# Designing a nanobody against bacterial 2,3-dehydroadipyl-CoA hydratase

Target: MGIGTTLLFHCDLVYAGDNAAFSMPFVNLGVCPEAGSSLLAPQMLGYHRAAEALLLGEPFMAEAALEVGLVNRVVPPTECNMLTQMQAKKLAAKSLASLMETKRLLKKTHADELLARIDEEAASFGRMLGEPASKEAFTAFMEKRAPDFSRL

Starting nanobody, numbered sequentially: QVQLVESGGGLVQAGGSLRLSCAASRRLSDFWIMAWFRQAPGKEREFVAKIIVRNGGTTYGDSVKGRFTISRDNAEYLVYLQMDSLKPEDTAVYYCAAVAYYSGGGDAGMDAYWGQGTQVTVSS

The predicted pose of the binder on its target:
Amino acid sequence: MGIGTTLLFHCDLVYAGDNAAFSMPFVNLGVCPEAGSSLLAPQMLGYHRAAEALLLGEPFMAEAALEVGLVNRVVPPTECNMLTQMQAKKLAAKSLASLMETKRLLKKTHADELLARIDEEAASFGRMLGEPASKEAFTAFMEKRAPDFSRL
Amino acid sequence: QVQLVESGGGLVQAGGSLRLSCAASRRLSDFWIMAWFRQAPGKEREFVAKIIVRNGGTTYGDSVKGRFTISRDNAEYLVYLQMDSLKPEDTAVYYCAAVAYYSGGGDAGMDAYWGQGTQVTVSS
């Protein structure tokens, strides 16, 4: 769900089970956000909830996601696939030209800014992967110990 | 529910090459990171290499830089460790490892998974 969580910012419709949890714990492995989440998370969650998720690496649950509008509906997990398929059938019955133009207009304001942020995130992520902090964070995680950044 | 199975270990002479494989029980796109670790007798487990599954970014331990290459074959659910210019100090059990995100049961985070290991012995 971590990489899956950042992909949700790019979805048009999101339906979740009431047991769904969301996590973007990049900081815990000594790297930075990806997939445009440093731009999109504050926009969709508000700054303080985005900071809790990205700076602290804290997970959040279906109820919080619904409250901020990240998900459209929360249902029992056993009903989620049926709801998703029902909504997909409704979309399939619409004019494709109307859907495509409406989606283009919905996404237009941030399209260039989002692409630039994705590129900036990718560059920072690639640099940080080779730095001592990321190496220590990953090794500590795999060894089930706390990382020690004090001697880097 | 996640299984990682290493293969390709064995005995090799110093200066030789060996290729390890790790077969995952799920598509590699289900994982964030795939990695190799090793443990020599009487020593702590040591990081060898990792690859970020989505973008292919790689990182290596200092002792193997320039000699080892991690790669993946998403179509075959395989991760490889190509080991060149092998030294007796590379003798160890090599473990495949993975990090995946999880969600469910009212929780989310990351889990680590380990294979059972494959022995590599480098004779002088």

All structures and binding outcomes here are computed, not measured.

## G57->L

Binder G57, in CDR2, has no steady contact with the target. What does leucine do there?

The modelled interface improves, and this mutant becomes the baseline. L57 rests against target L129, while binder T59 loses its contacts with target L129 and K135. Covering an exposed hydrophobic side chain probably outweighs that loss.

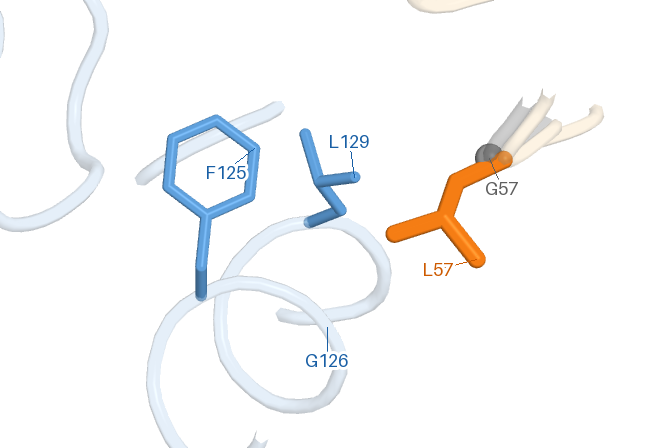
G57->L beside target F125, G126 and L129, with the old side chain gray, the new one orange and target residues blue. Dashes in these pictures mark polar contacts in a single prediction; the text follows the consensus of the predictions, so the two can differ.

## V99->G

In CDR3, V99 sits against target F138 and F141. What follows from removing its side chain?

Predicted affinity falls steeply, and no reliable pose emerges. Glycine probably leaves a cavity beside these rings and loosens the loop. Valine stays.

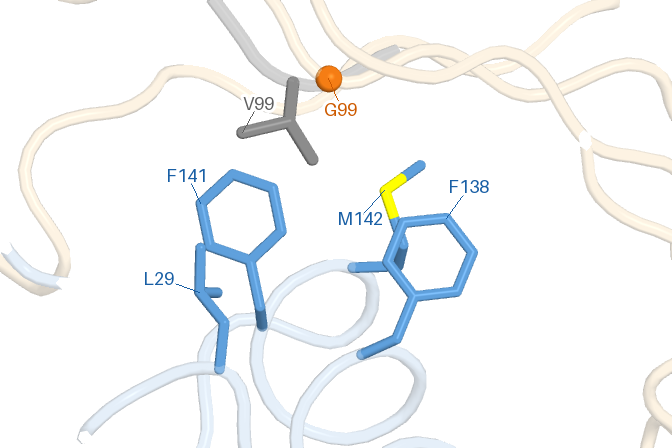
V99->G with target L29, F138, F141 and M142.

## A35->G + G106->S + Y113->H

A35 in CDR1 touches target F138. In CDR3, G106 grazes target N19, A21 and M61, and Y113 grazes target M142. How does this triple mutant fare?

It is predicted to bind worse and is dropped. Neither G35 nor S106 holds a steady contact, and H113 still only brushes target M142. Losing the methyl group against target F138 may matter, but no mutation is isolated.

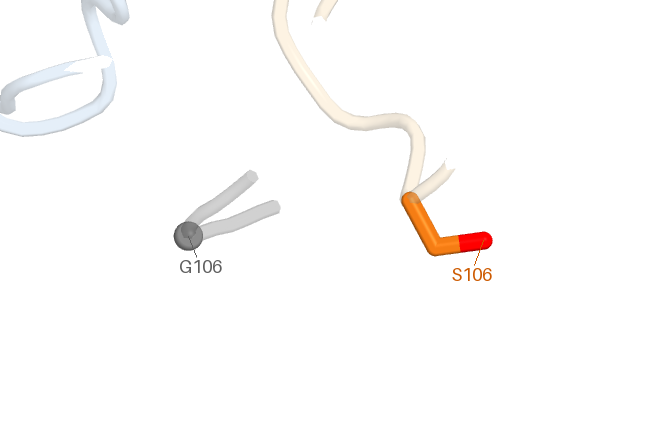
G106->S, with the old binder laid onto the new pose and no target residue close enough to draw.

## A112->R

A112 in CDR3 touches target M142. What happens with a long, charged side chain?

The mutation is expected to enhance affinity and joins the baseline. R112 hydrogen-bonds to the backbone of target F141 and lies along F141, M142 and K144. Its reach and polar tip apparently outweigh both the nearby positive charge of target K144 and the loss of binder L57's contact with target L129.

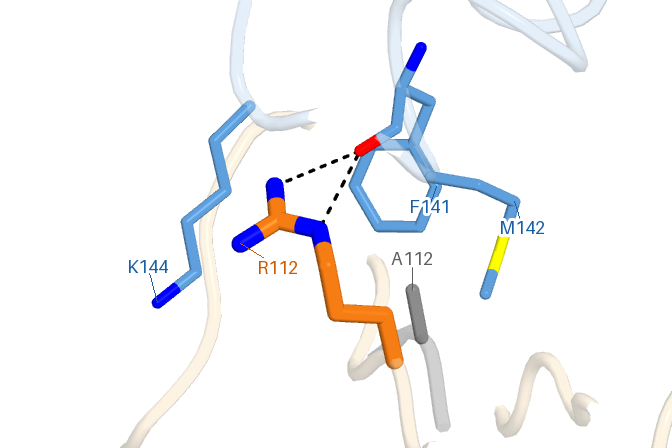
A112->R near target F141, M142 and K144.

## G109->N + R112->A + Y113->V

The backbone of G109 hydrogen-bonds to target S23, R112 holds target F141, M142 and K144, and Y113 skims target M142. What comes of changing all three CDR3 residues?

The modelled interface deteriorates sharply, so the baseline stands. N109 loses the hydrogen bond and merely grazes target P59, A112 keeps only target M142, and V113 remains peripheral. Undoing the arginine probably explains part of the drop, and position 109 may need glycine's flexibility.

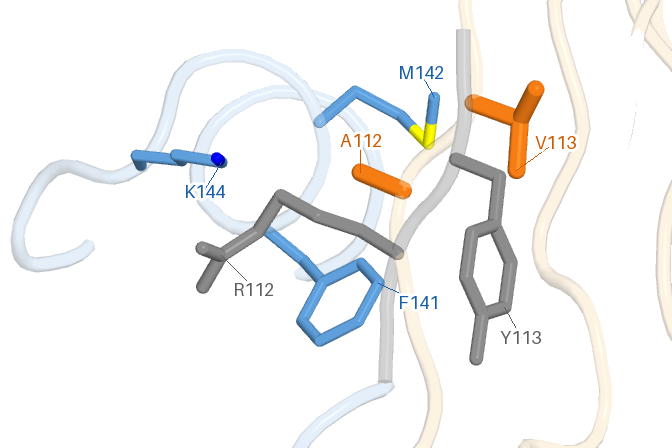
R112->A + Y113->V near target F141, M142 and K144.

## A108->W + G109->S + R112->Y

A108 touches target N28 and F141, and its backbone hydrogen-bonds to that asparagine. G109 bonds to target S23, and R112 to target F141. How do two aromatics and a serine compare?

Predicted binding is far worse, with no dependable pose, and the mutant is discarded. Tryptophan may crowd the loop, though any of the three could be responsible.

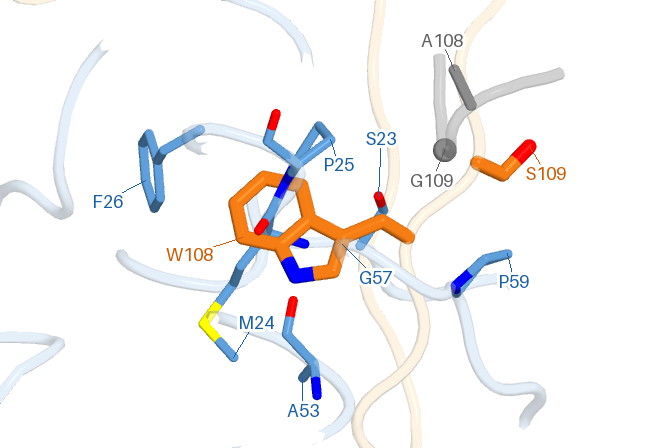
A108->W + G109->S laid onto the earlier pose, near target S23, M24, P25, F26 and P59.

## R112->F

R112 lies along target F141, M142 and K144. What if phenylalanine replaces it?

This is expected to hurt badly, and the complex cannot be placed with confidence. The ring cannot make arginine's hydrogen bond, but alanine lacked it too and still gave a pose, so rigid bulk is probably a further problem. Arginine remains.

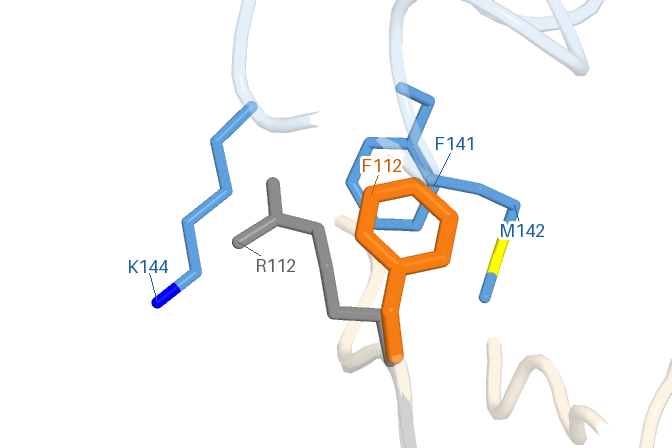
R112->F laid onto the earlier pose, beside target F141, M142 and K144.

## W32->Y + Y101->F + G106->R

W32 in CDR1 covers target P25, F26 and L29. In CDR3, Y101 touches target I3 and G4, while G106 has no steady partner. What do these mutations do together?

Predicted affinity rises, and all three are carried forward. Y32 keeps target L29 and hydrogen-bonds to target E34, while F101 settles on target P25. R106 hydrogen-bonds to the backbone of target D18 and N19 and forms a salt bridge with target E63. Better matching of polar and nonpolar groups is a plausible reason, though the credit cannot be divided.

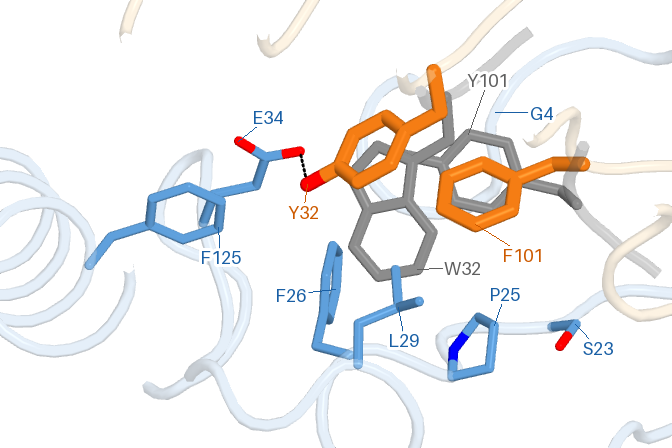
W32->Y + Y101->F near target P25, F26, L29 and E34.

## K50->T + R106->T + R112->L

K50 in CDR2 leans on target L129 and F138. R106 engages target D18, N19 and E63, and R112 engages target F141, M142 and K144. What if all three become shorter and uncharged?

The mutant is expected to reduce affinity greatly and is set aside. No trustworthy pose results, perhaps because the replacements lack the reach for the arginines' polar contacts.

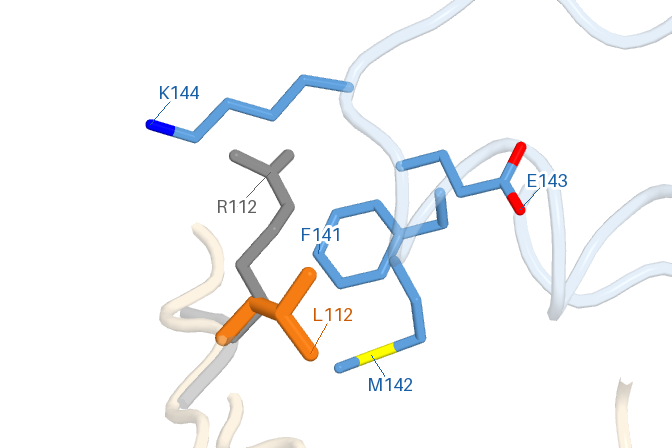
R112->L laid onto the earlier pose, near target F141, M142, E143 and K144.

## T59->A

T59 in CDR2 touches target L129. How does alanine compare?

Predicted affinity is essentially unchanged, and the baseline keeps threonine. A59 still reaches target L129, suggesting that the hydroxyl is dispensable. Binder K50 gains a hydrogen bond to target S134, without evident benefit.

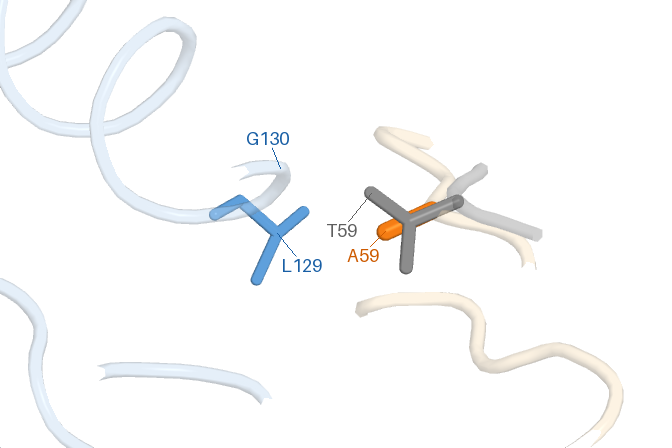
T59->A beside target L129 and G130.

## D107->T

D107 in CDR3 only skirts target A21 and M61. Does removing its charge matter?

The modelled interface is about as good as before, and the mutation is not adopted. T107 just brushes target A21, so this position probably contributes little directly.

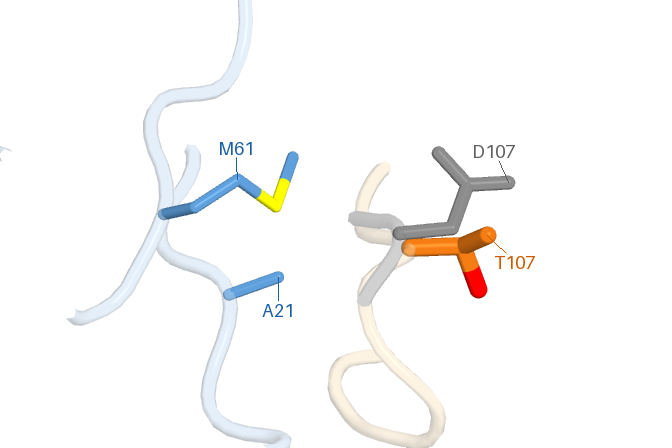
D107->T near target A21 and M61.

## F101->H

F101 rests on target P25. What does a more polar ring do?

The mutant is predicted to bind much worse, so phenylalanine stays. H101 leaves target P25 for G2 and I3, and binder I33, V99 and M110 lose contacts with target L29, F138 and F141, respectively. A nonpolar ring here seems to support the surrounding hydrophobic cluster.

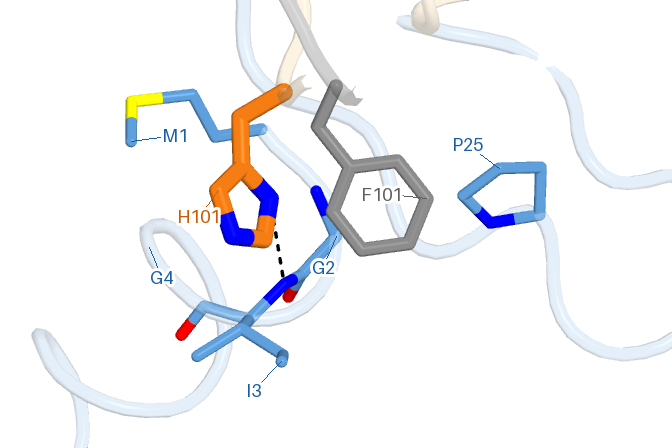
F101->H with target M1, G2, I3, G4 and P25.

## T59->S + V99->N + R106->G

T59 touches target L129, V99 meets target F138 and F141, and R106 engages target D18, N19 and E63. How does this combination fare?

Predicted affinity drops heavily, no credible pose is found, and the baseline holds. A polar asparagine against the phenylalanines is a likely culprit, consistent with the need for hydrophobic bulk that V99->G suggested. Losing R106 may add to the damage.

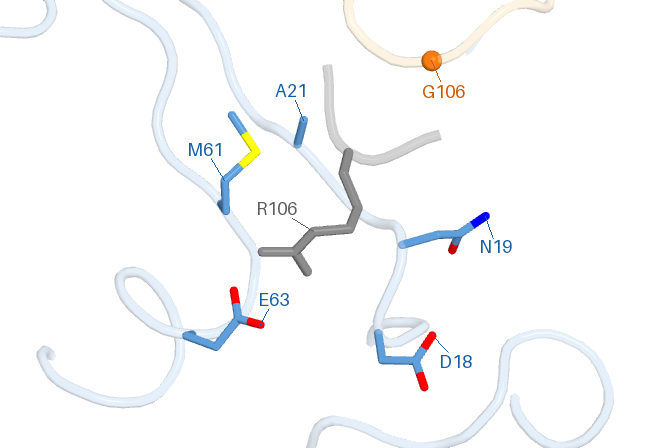
R106->G laid onto the earlier pose, near target D18, N19, A21, M61 and E63.

## M110->S

M110 in CDR3 spans target P25, L29 and F141. What happens with serine?

The change is expected to hurt and is not kept. S110 has no steady contact, and binder I33 and V99 let go of target L29 and F138, respectively. Serine is probably too short and polar to fill this hydrophobic space.

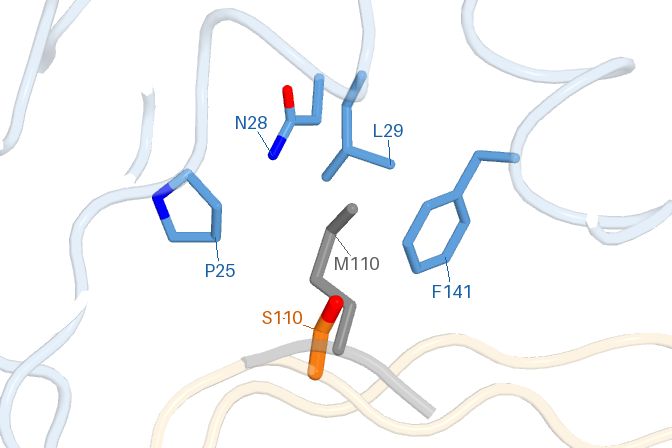
M110->S among target P25, N28, L29 and F141.

## T58->D + T59->A + D107->S

In CDR2, T58 has no steady contact and T59 touches target L129. D107 grazes target A21 and M61. What is their joint effect?

The mutant is predicted to bind better and becomes the baseline. D58 only brushes target L129, and the other two keep their contacts. Binder K50, however, gains hydrogen bonds to the backbone of target L129 and to both backbone and side chain of target S134. Since T59->A and D107->T each changed little, D58 may help by positioning K50, but it is never tested alone.

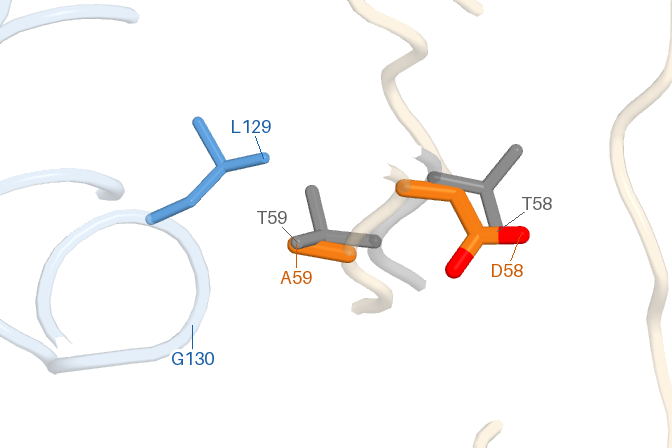
T58->D + T59->A beside target L129 and G130.

## F101->I + M110->A + R112->A

F101 now touches target G2, P25 and L29. M110 spans target P25, L29 and F141, and R112 holds target F141, M142 and K144. What do smaller side chains do?

The modelled interface deteriorates, and the mutant is passed over. I101 retains only target P25, A110 only target F141, and A112 only target M142. New hydrogen bonds from binder S103 to target T5 and S23 apparently cannot make up for the thinner packing.

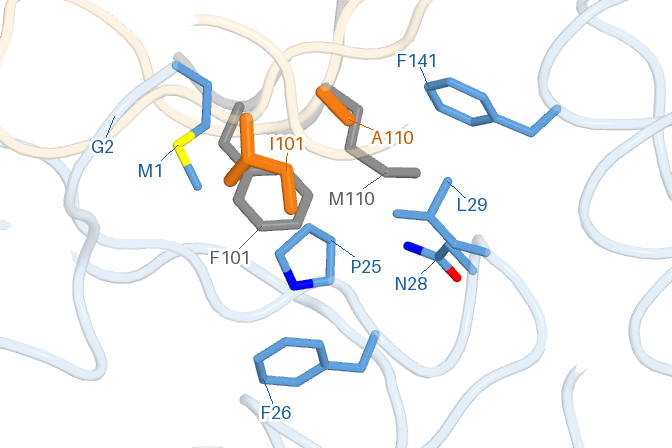
F101->I + M110->A near target G2, P25, L29 and F141.

## Y32->W + K50->E + Y102->I

Y32 touches target F26 and L29 and hydrogen-bonds to target E34. K50 bonds to target L129 and S134, while Y102 in CDR3 has no steady partner. What do these swaps bring?

Predicted affinity falls, leaving the baseline in place. W32 touches target I3, F26 and L29 but gives up E34. E50 still rests on target L129 and F138 without lysine's hydrogen bonds, and I102 finds no partner. The lost polar contacts are a likely cause, though their shares are unknown.

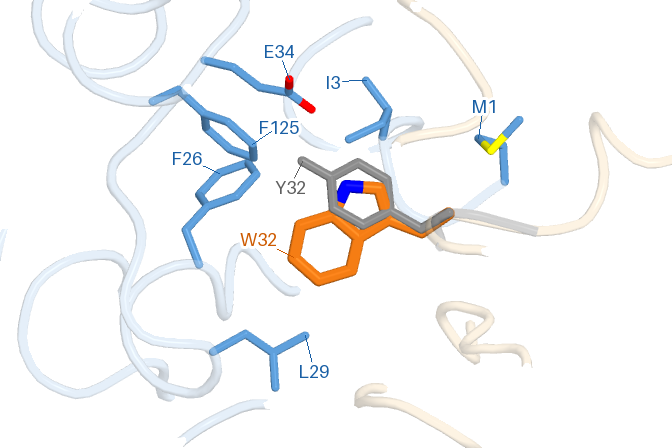
Y32->W near target I3, F26, L29 and E34.

## What this target wants

The best design carries W32->Y + G57->L + T58->D + T59->A + Y101->F + G106->R + D107->S + A112->R. It has a confidently modelled interface and is predicted to bind far better than the starting nanobody.

Final nanobody: QVQLVESGGGLVQAGGSLRLSCAASRRLSDFYIMAWFRQAPGKEREFVAKIIVRNGLDAYGDSVKGRFTISRDNAEYLVYLQMDSLKPEDTAVYYCAAVAFYSGGRSAGMDRYWGQGTQVTVSS

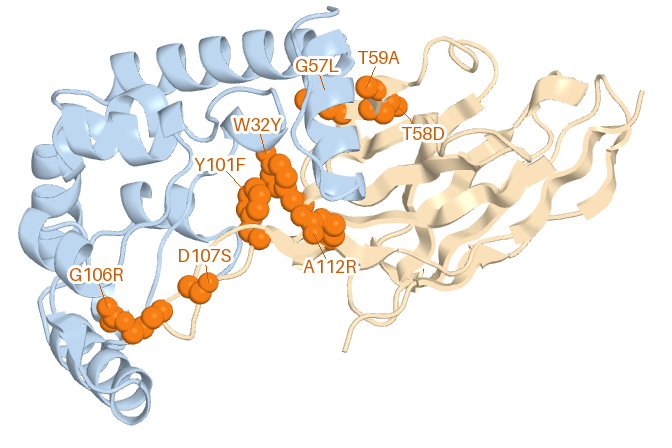
The final complex, with the target pale blue, the binder pale orange and side chains that differ from the start as orange spheres.

The predictions favor a hydrophobic core. Binder V99, F101 and M110 together cover target P25, L29, F138 and F141, while I33, A35 and framework F37 and F47 surround target F138. Binder I52 and L57 cover the patch at target F125 and L129.

Around that core, they favor side chains that can reach polar partners. The clearest case is binder R112, bonding to the backbone of target F141. Binder Y32 at target E34, K50 at target L129 and S134, and R106 at target D18 and N19 fit the pattern, though they were changed only in combinations. Binder positions 59 and 107 accept small substitutions.

The predictions argue against shrinking binder positions 99 and 110, putting a more polar ring at 101, or placing a bulky hydrophobic residue at 112. Less certainly, they favor leaving binder A108 and G109 small.